Mutating a minibinder against a DUF3168 domain-containing protein

The target was a DUF3168 domain-containing protein, or possibly one domain of it. The site lay mostly on its strands and neighbouring loops.

Target sequence: MTDLIKYVDKFLKDIFEPYEADVYYQEADKEVIKLPYVVYDSQSDAISRVREDFVFTVHIWGHEADILIRDEASQKIKDYIKDGTLKTQCVPMTIAVDFIGRSDVPVEDQQIRVKEVRFRVRYYDM

Starting binder, 93 residues: HSMTPEEIIKELIKQFGKKGDGETKELYKDFLKHLKKQGISEEDLKKMTPKQIFRQFLMILDLLNEEDGDDDEEEVQEILNEIYDNFGVQLNQ

Structure prediction before any mutation:
């Protein structure tokens, strides 16, 4: 696990702590998972010898009745990316962070809602 | 003897500055202004190694070229690769 992923993990866990939502990297660990919870992953592309892009995909799982949690938390992620909070937490790493977007992800269970949030970290620490 | 962040950035601008306008002091102030937009203060910069400062320079240059919107991203990355190849050896220690 790169140092970047450790910083993003903390960033997400701090955002979701007030909602008592567990945050998992790649997959949830246990069958007994309480809603809401968060699963995130990243994919990277080497753009050049001096830049690698990491696209983080965050899935916020919740009961349909808990729309406020998903909407508020997704907005916090966007706001903290745009105001430099994540960047500041990562000093002295050289990164630039861009918000990509958010969308609802369809799932078979009508009582479950998943919101997807995506952002990109341009990573210059080779 | 260690170079200050200002000395490092001024040397980079001298070697690789495509905009030969203005004095290097004004260009350093512009660099600090853009760095502050990224959440990095001059105090943060002073705590960085020369290699980290060089990375900040590459990042700012990349972001500035994107803001201009005139250049192909692939071409910009090749320019950054050239800067790294020509200067990074000095900082690789």
């Amino acid at each position: 696990m790169t140092d970047l992923i450790k910083y993003v993990d903390k960033f997400l866990k701090d955002i979701f702590e007030p909602y008592e939502a567990d945050v998992y990297y790649q997959e949830a660990d246990k069958e007994v998972i309480k809603l809401p919870y968060v699963v995130y992953d990243s994919q990277s592309d080497a753009i050049s010898r001096v830049r690698e892009d990491f696209v983080f995909t965050v899935h916020i799982w919740g009961h349909e009745a808990d729309i406020l949690i998903r909407d508020e938390a997704s907005q916090k992620i966007k706001d903290y990316i745009k105001d430099g909070t994540l960047k500041t937490q990562c000093v002295p790493m050289t990164i630039a962070v861009d918000f990509i977007g958010r969308s609802d992800v369809p799932v078979e269970d009508q009582q479950i809602r998943v919101k997807e949030v995506r952002f990109r970290v341009r990573y210059y620490d080779m | 003897h260690s170079m200050t962040p200002e000395e490092i950035i001024k040397e980079l601008i001298k070697q690789f500055g495509k905009k030969g306008d203005g004095e290097t002091k004004e260009l350093y102030k512009d660099f600090l202004k853009h760095l502050k937009k990224q959440g990095i203060s001059e105090e943060d910069l002073k705590k960085m190694t020369p290699k980290q400062i060089f990375r900040q320079f590459l990042m700012i240059l990349d972001l500035l070229n994107e803001e201009d919107g005139d250049d192909d991203e692939e071409e910009v990355q090749e320019i950054l690769n050239e800067i790294y190849d020509n200067f990074g050896v000095q900082l690789n220690q």

On the target, Val50, Thr94, Ile95, Ala96, Tyr124 and Met126 offered a packing surface, accompanied by positively charged Arg49, Arg51, Lys87 and Arg122. The binder approached mainly with its fourth and fifth helices.

Every gain, loss and neutral effect below, like every structure, was computed rather than measured. Each candidate was made from, and compared with, the best binder so far, called the template. All mutations were in the binder.

1. Engineered into the starting template, Gln38Glu, Arg55Ala, Gln56Thr and Glu66Asp loosened predicted binding. Glu38 gained a salt bridge to target Lys87, and Asp66 kept the one to target Arg122. However, Ala55 no longer reached target Met126, and Thr56 lost the hydrogen bond to target Thr94. No single mutation could be blamed, and the template stayed.

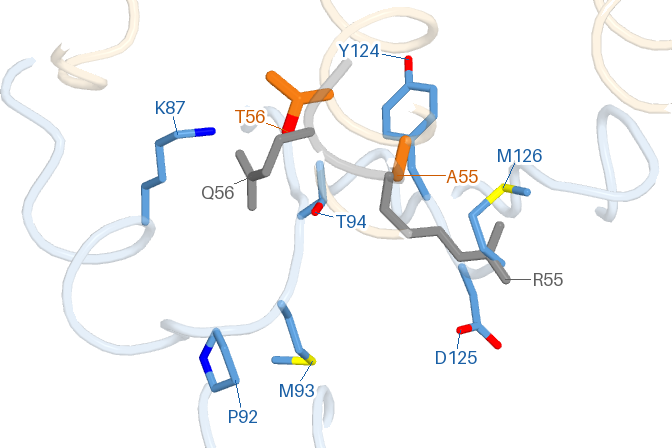
Arg55Ala and Gln56Thr near target Thr94 and Met126, with old side chains gray, new ones orange and target residues blue. In every panel, a dashed line is a polar contact in that particular model; the text follows the consensus of the predictions, so the two can differ.

2. With Gln38Glu, Arg55Ala, Asn81Glu and Tyr84Arg, predicted engagement of the target intensified. On helix 5, Glu81 kept the hydrogen bond to the backbone of target Arg49 and added a salt bridge to its side chain. Arg84, despite lying near that positive charge, packed against target Val50 and Met126 and hydrogen-bonded to the latter's backbone. Glu38 rested against target Lys87, and Ala55 against Thr94. All four entered the template, sharing the credit.

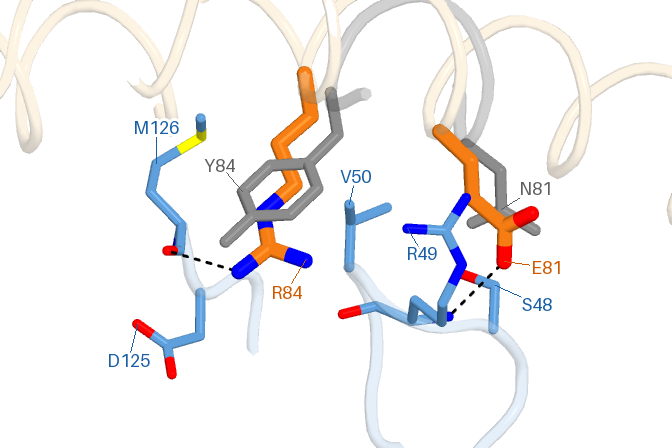
Asn81Glu and Tyr84Arg beside target Arg49, Val50 and Met126.

3. The binder bearing Glu78Lys was predicted to perform like the template. Neither side chain at this helix 5 position touched the target steadily, which probably explained why the charge reversal was tolerated. It was not kept.

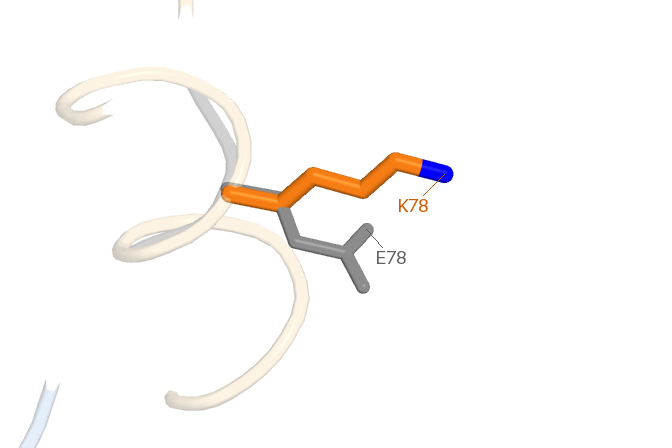
Glu78Lys, with no target residue close enough to draw.

4. Introducing Met59Tyr weakened modelled binding. From helix 4, methionine had lain across target Thr94, Ile95, Ala96 and Tyr124. Tyrosine lost Ile95, and binder Leu63 left target Ala96, although new contacts formed elsewhere. A flexible chain apparently fitted this patch better than a rigid ring, and Met59 stayed.

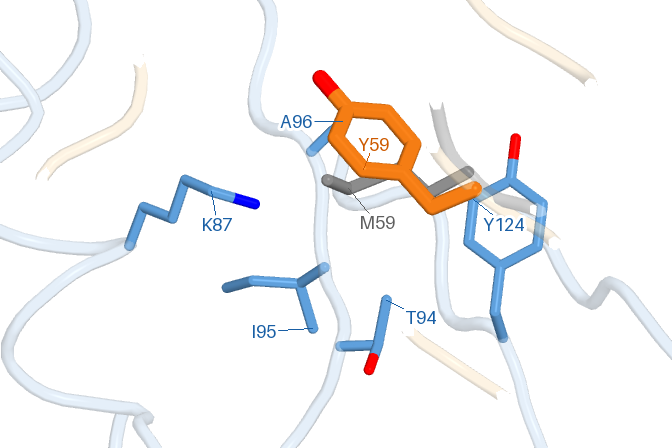
Met59Tyr against target Thr94, Ile95, Ala96 and Tyr124.

5. Predicted engagement by the Leu58Ala variant strengthened. Leucine had touched target Val50, whereas alanine met target Tyr124. Binder Phe54 took over Val50, Ala55 also reached Tyr124, and Lys51 hydrogen-bonded to the backbone of target Met126. The smaller side chain may have let helix 4 settle more snugly, despite lost contacts with target Pro92 and Ala96. This became the template.

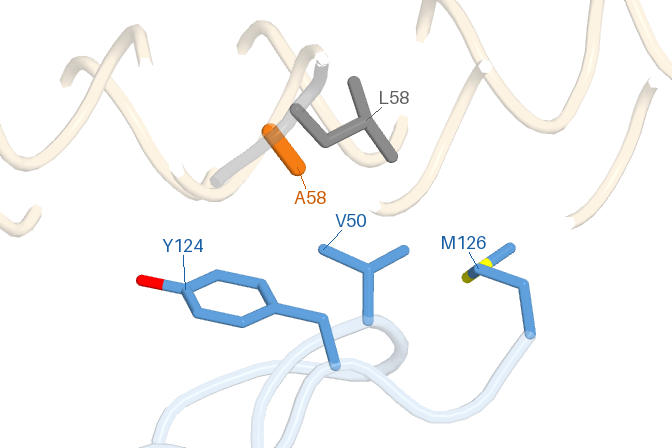
Leu58Ala among target Val50, Tyr124 and Met126.

6. The binder bearing Asp62Ser, Glu66Gln and Arg84Lys fell far below the template in the predictions. Ser62 still hydrogen-bonded to target Tyr124 but lost the salt bridge to Arg51, while Gln66 offered target Arg122 only a hydrogen bond. Lys84 still packed against target Val50. Removing two acids facing arginines was the likeliest cause, and the candidate was dropped.

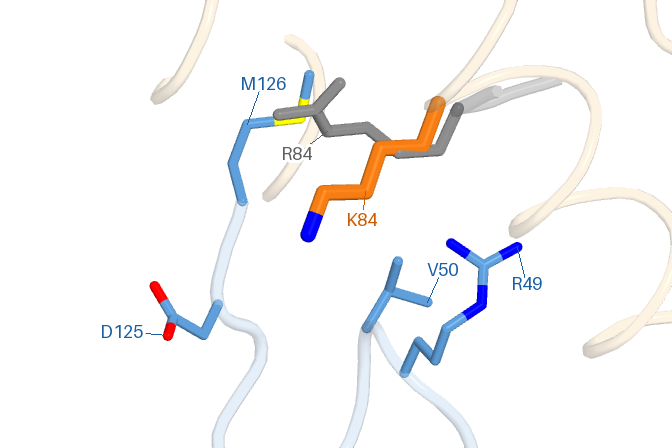
Arg84Lys near target Arg49, Val50 and Met126.

7. Added together, Glu78Lys and Glu82Lys loosened predicted binding. Neither position contacted the target steadily, but binder Lys51, Phe54 and Ala58 lost contacts gained in candidate 5. Extra positive charge may have suited this arginine-rich site poorly, though that remained a guess. The template stayed.

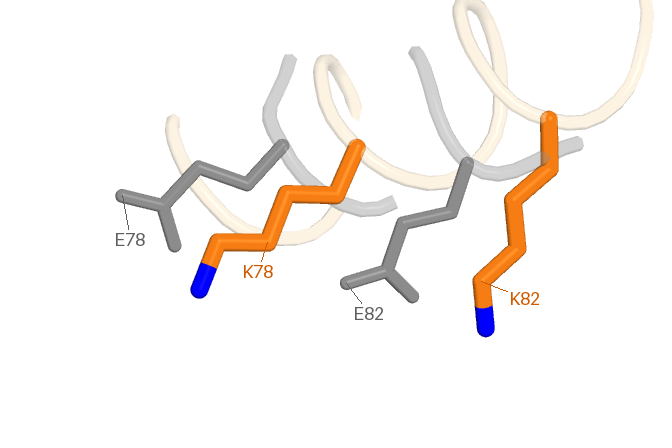
Glu78Lys and Glu82Lys, with no target residue within drawing range.

8. With Phe54Asn and Asp85Glu, computed engagement waned sharply. Glu85 preserved the salt bridge to target Arg49, but the small, polar Asn54 touched only target Met126, whereas phenylalanine had also covered Val50. Suspicion therefore fell on the lost hydrophobic packing. Neither mutation was kept.

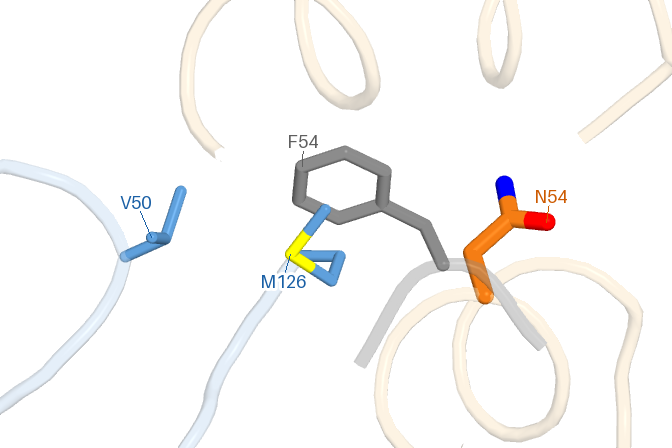
Phe54Asn beside target Val50 and Met126.

9. The binder bearing Leu63Phe matched the template in predicted binding. The ring rested on target Ala96, which leucine had only grazed, but binder Glu38, Lys51 and Gln56 each lost a contact. Gain and losses perhaps cancelled, and Leu63 remained.

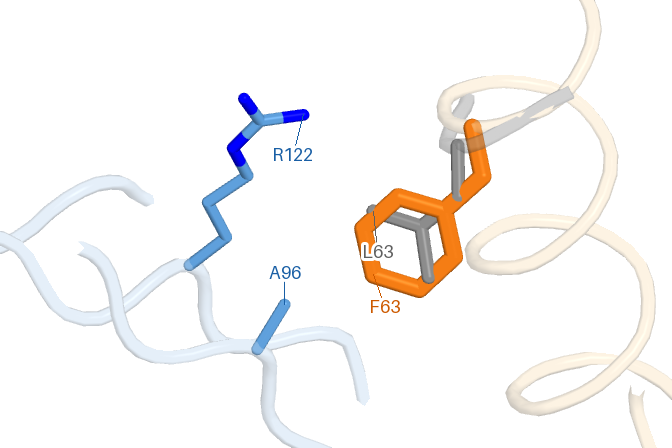
Leu63Phe near target Ala96 and Arg122.

10. Combining Glu38Lys, Glu73Asp and Glu81Val greatly weakened predicted binding. The three glutamates had formed salt bridges with target Lys87, Arg51 and Arg49, respectively. The candidate could not be placed reliably on the target, so its contacts were unknown, though reversing one charge and removing another plausibly hurt. It was discarded.

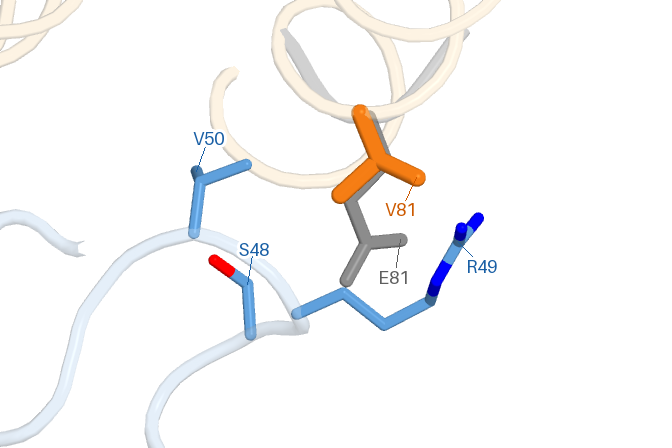
Glu81Val near target Ser48, Arg49 and Val50.

11. Under Ser2Asn, Gln56Thr, Glu66Asp and Ile79Ser, predicted engagement persisted about unchanged. Positions 2 and 79 made no steady target contact, and Asp66 still paired with target Arg122. Thr56 again gave up the hydrogen bond to target Thr94, suggesting that this bond was dispensable here. The template stayed.

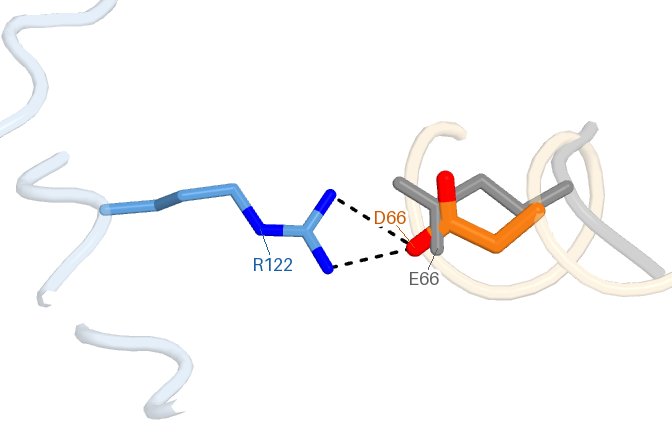
Glu66Asp facing target Arg122.

12. The binder bearing Glu38Ala, Glu66Asn and Glu81Asp was predicted to underperform the template by a wide margin. Salt bridges to target Lys87, Arg122 and Arg49 all vanished. The first two mutations removed the charge, while Asp81 kept it but seemed too short to pair with Arg49. None was carried forward.

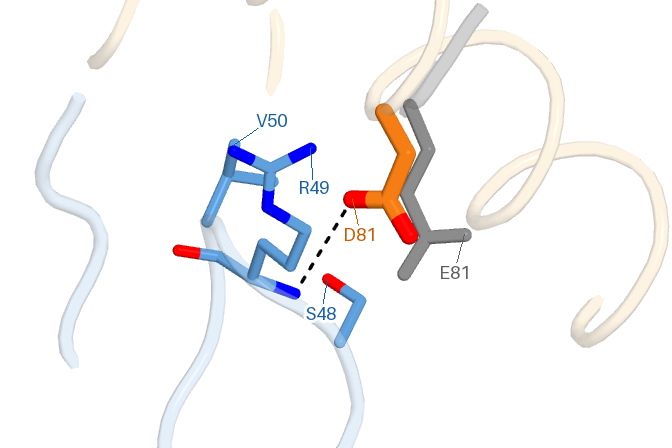
Glu81Asp beside target Ser48, Arg49 and Val50.

13. Engineered into the template, Gly20Ala and Glu66Asp tightened predicted binding. Asp66 retained the salt bridge to target Arg122 and position 20 stayed off the interface, so the contacts did not explain the gain. Alanine may have steadied helix 1, since it favors helices more than glycine does. Both joined the template.

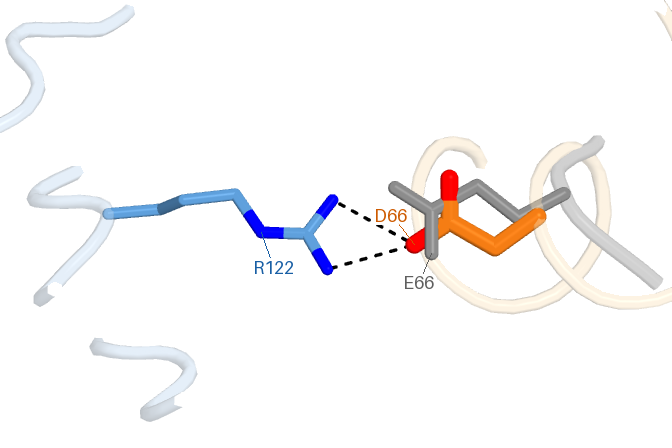
Glu66Asp opposite target Arg122.

14. Modelled engagement by the Phe54Tyr and Ala55Arg variant dropped steeply. Tyr54 shifted from target Val50 to Met126. Arg55 gained a hydrogen bond to the Met126 backbone but left target Tyr124, as did binder Ala58, while Met59 lost target Ile95. The added bulk probably unseated helix 4, and the template stayed.

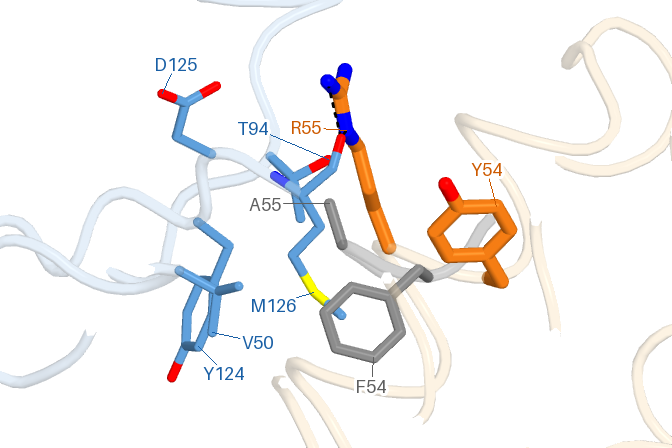
Phe54Tyr and Ala55Arg near target Val50, Thr94, Tyr124 and Met126.

15. The binder bearing Gln15Asp, Lys18Gln and Ile79Ser fared far worse than the template in predicted binding. None of these positions touched the target steadily, yet binder Phe54 lost target Val50 and Met59 lost target Ile95. An indirect effect through the fold was possible, perhaps from helix 1, since Ile79Ser had been tolerated in candidate 11. All three were dropped.

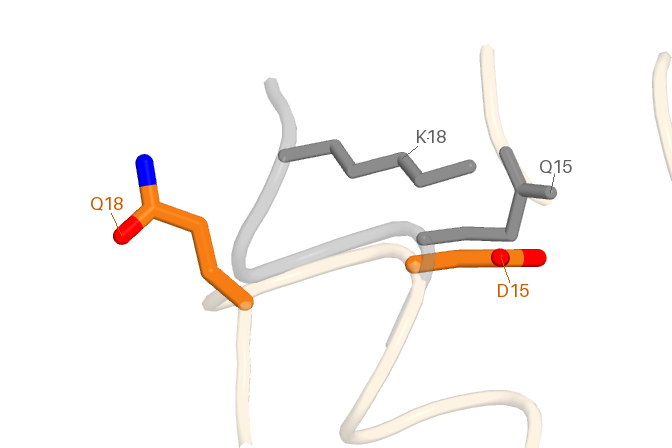
Gln15Asp and Lys18Gln, with no target residue near enough to show.

16. Together, Glu38Ala, Met59Lys, Glu73Asp and Gln77Glu loosened predicted binding greatly. Asp73 kept its salt bridge to target Arg51 and Glu77 added another. However, Ala38 released target Lys87, while Lys59 lost target Ile95 and brought a charge onto a largely nonpolar patch. These costs presumably dominated, and the template stayed.

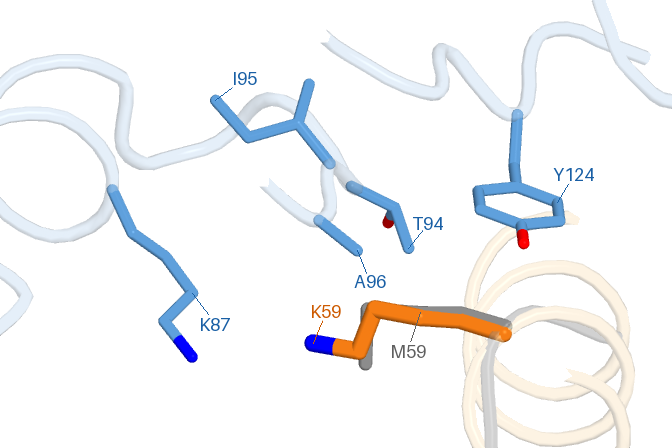
Met59Lys near target Lys87, Thr94, Ile95 and Tyr124.

17. With Gln77Asn and Glu81Asp, predicted engagement waned severely. Each side chain kept its chemistry but was one carbon shorter. Asn77 lost the hydrogen bond to target Ser48 and the packing against Arg51, and Asp81 again made no salt bridge with target Arg49. Reach appeared to matter along helix 5, and neither was kept.

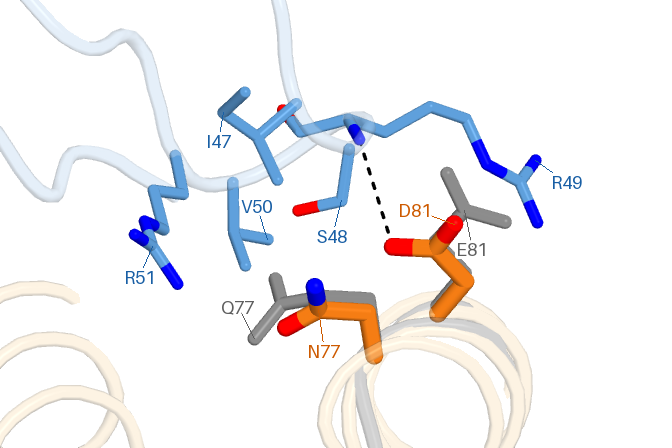
Gln77Asn and Glu81Asp along target Ser48, Arg49 and Arg51.

18. The binder bearing Asp30Lys, Glu74Gln and Gly88Ile was predicted to outperform the template. Positions 30 and 74 had no steady target contact, but Ile88 packed against target Met126 where glycine had offered nothing. Binder Lys51, Phe54 and Arg84 also closed around that methionine. This cluster was a plausible cause, although no mutation was tested alone. All three were kept.

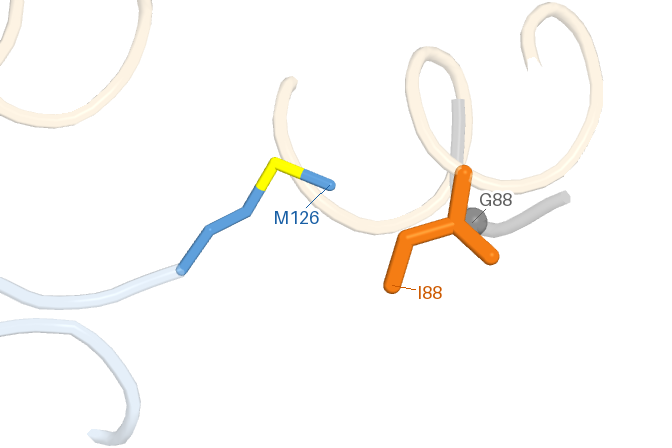
Gly88Ile beside target Met126.

Candidate 18 was the best overall, with a confidently modelled interface and far better predicted binding than the start. It carried Gly20Ala, Asp30Lys, Gln38Glu, Arg55Ala, Leu58Ala, Glu66Asp, Glu74Gln, Asn81Glu, Tyr84Arg and Gly88Ile.

Final binder: HSMTPEEIIKELIKQFGKKADGETKELYKKFLKHLKKEGISEEDLKKMTPKQIFAQFAMILDLLNDEDGDDDEQEVQEILEEIRDNFIVQLNQ

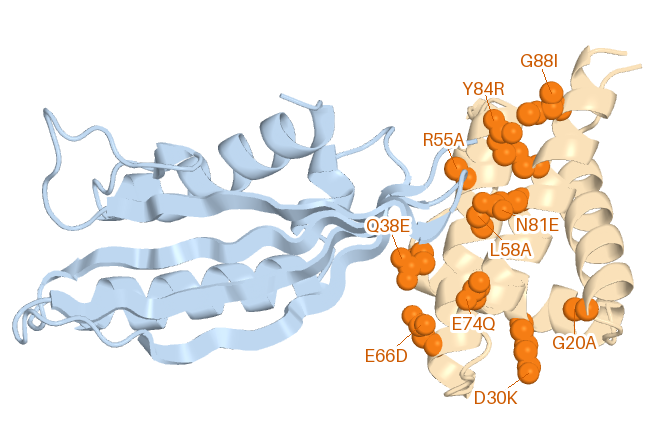
The final complex, with the target pale blue, the binder pale orange and side chains that differ from the start as orange spheres.

The predictions favored a closely fitted nonpolar core. Binder Met59 spanned target Thr94, Ile95, Ala96 and Tyr124, and small alanines at binder positions 55 and 58 sat against Tyr124. Binder Phe54 and Arg84 covered target Val50 and Met126, with Phe87 and Ile88 also meeting that methionine.

Around this core, they favored binder acids facing the target's positive charges: Glu38 for Lys87, Asp62 and Glu73 for Arg51, Asp66 for Arg122, and Glu81 and Asp85 for Arg49. Glutamate or aspartate could pair at position 66, whereas Glu81 and Gln77, the partner of target Ser48, seemed to need their full length.

Judging often from combined mutations, the changes to avoid were removing those acids, shortening residues 77 and 81, adding bulk at 55 or 58, replacing Phe54 or Met59 with more polar residues, and putting lysines at both 78 and 82.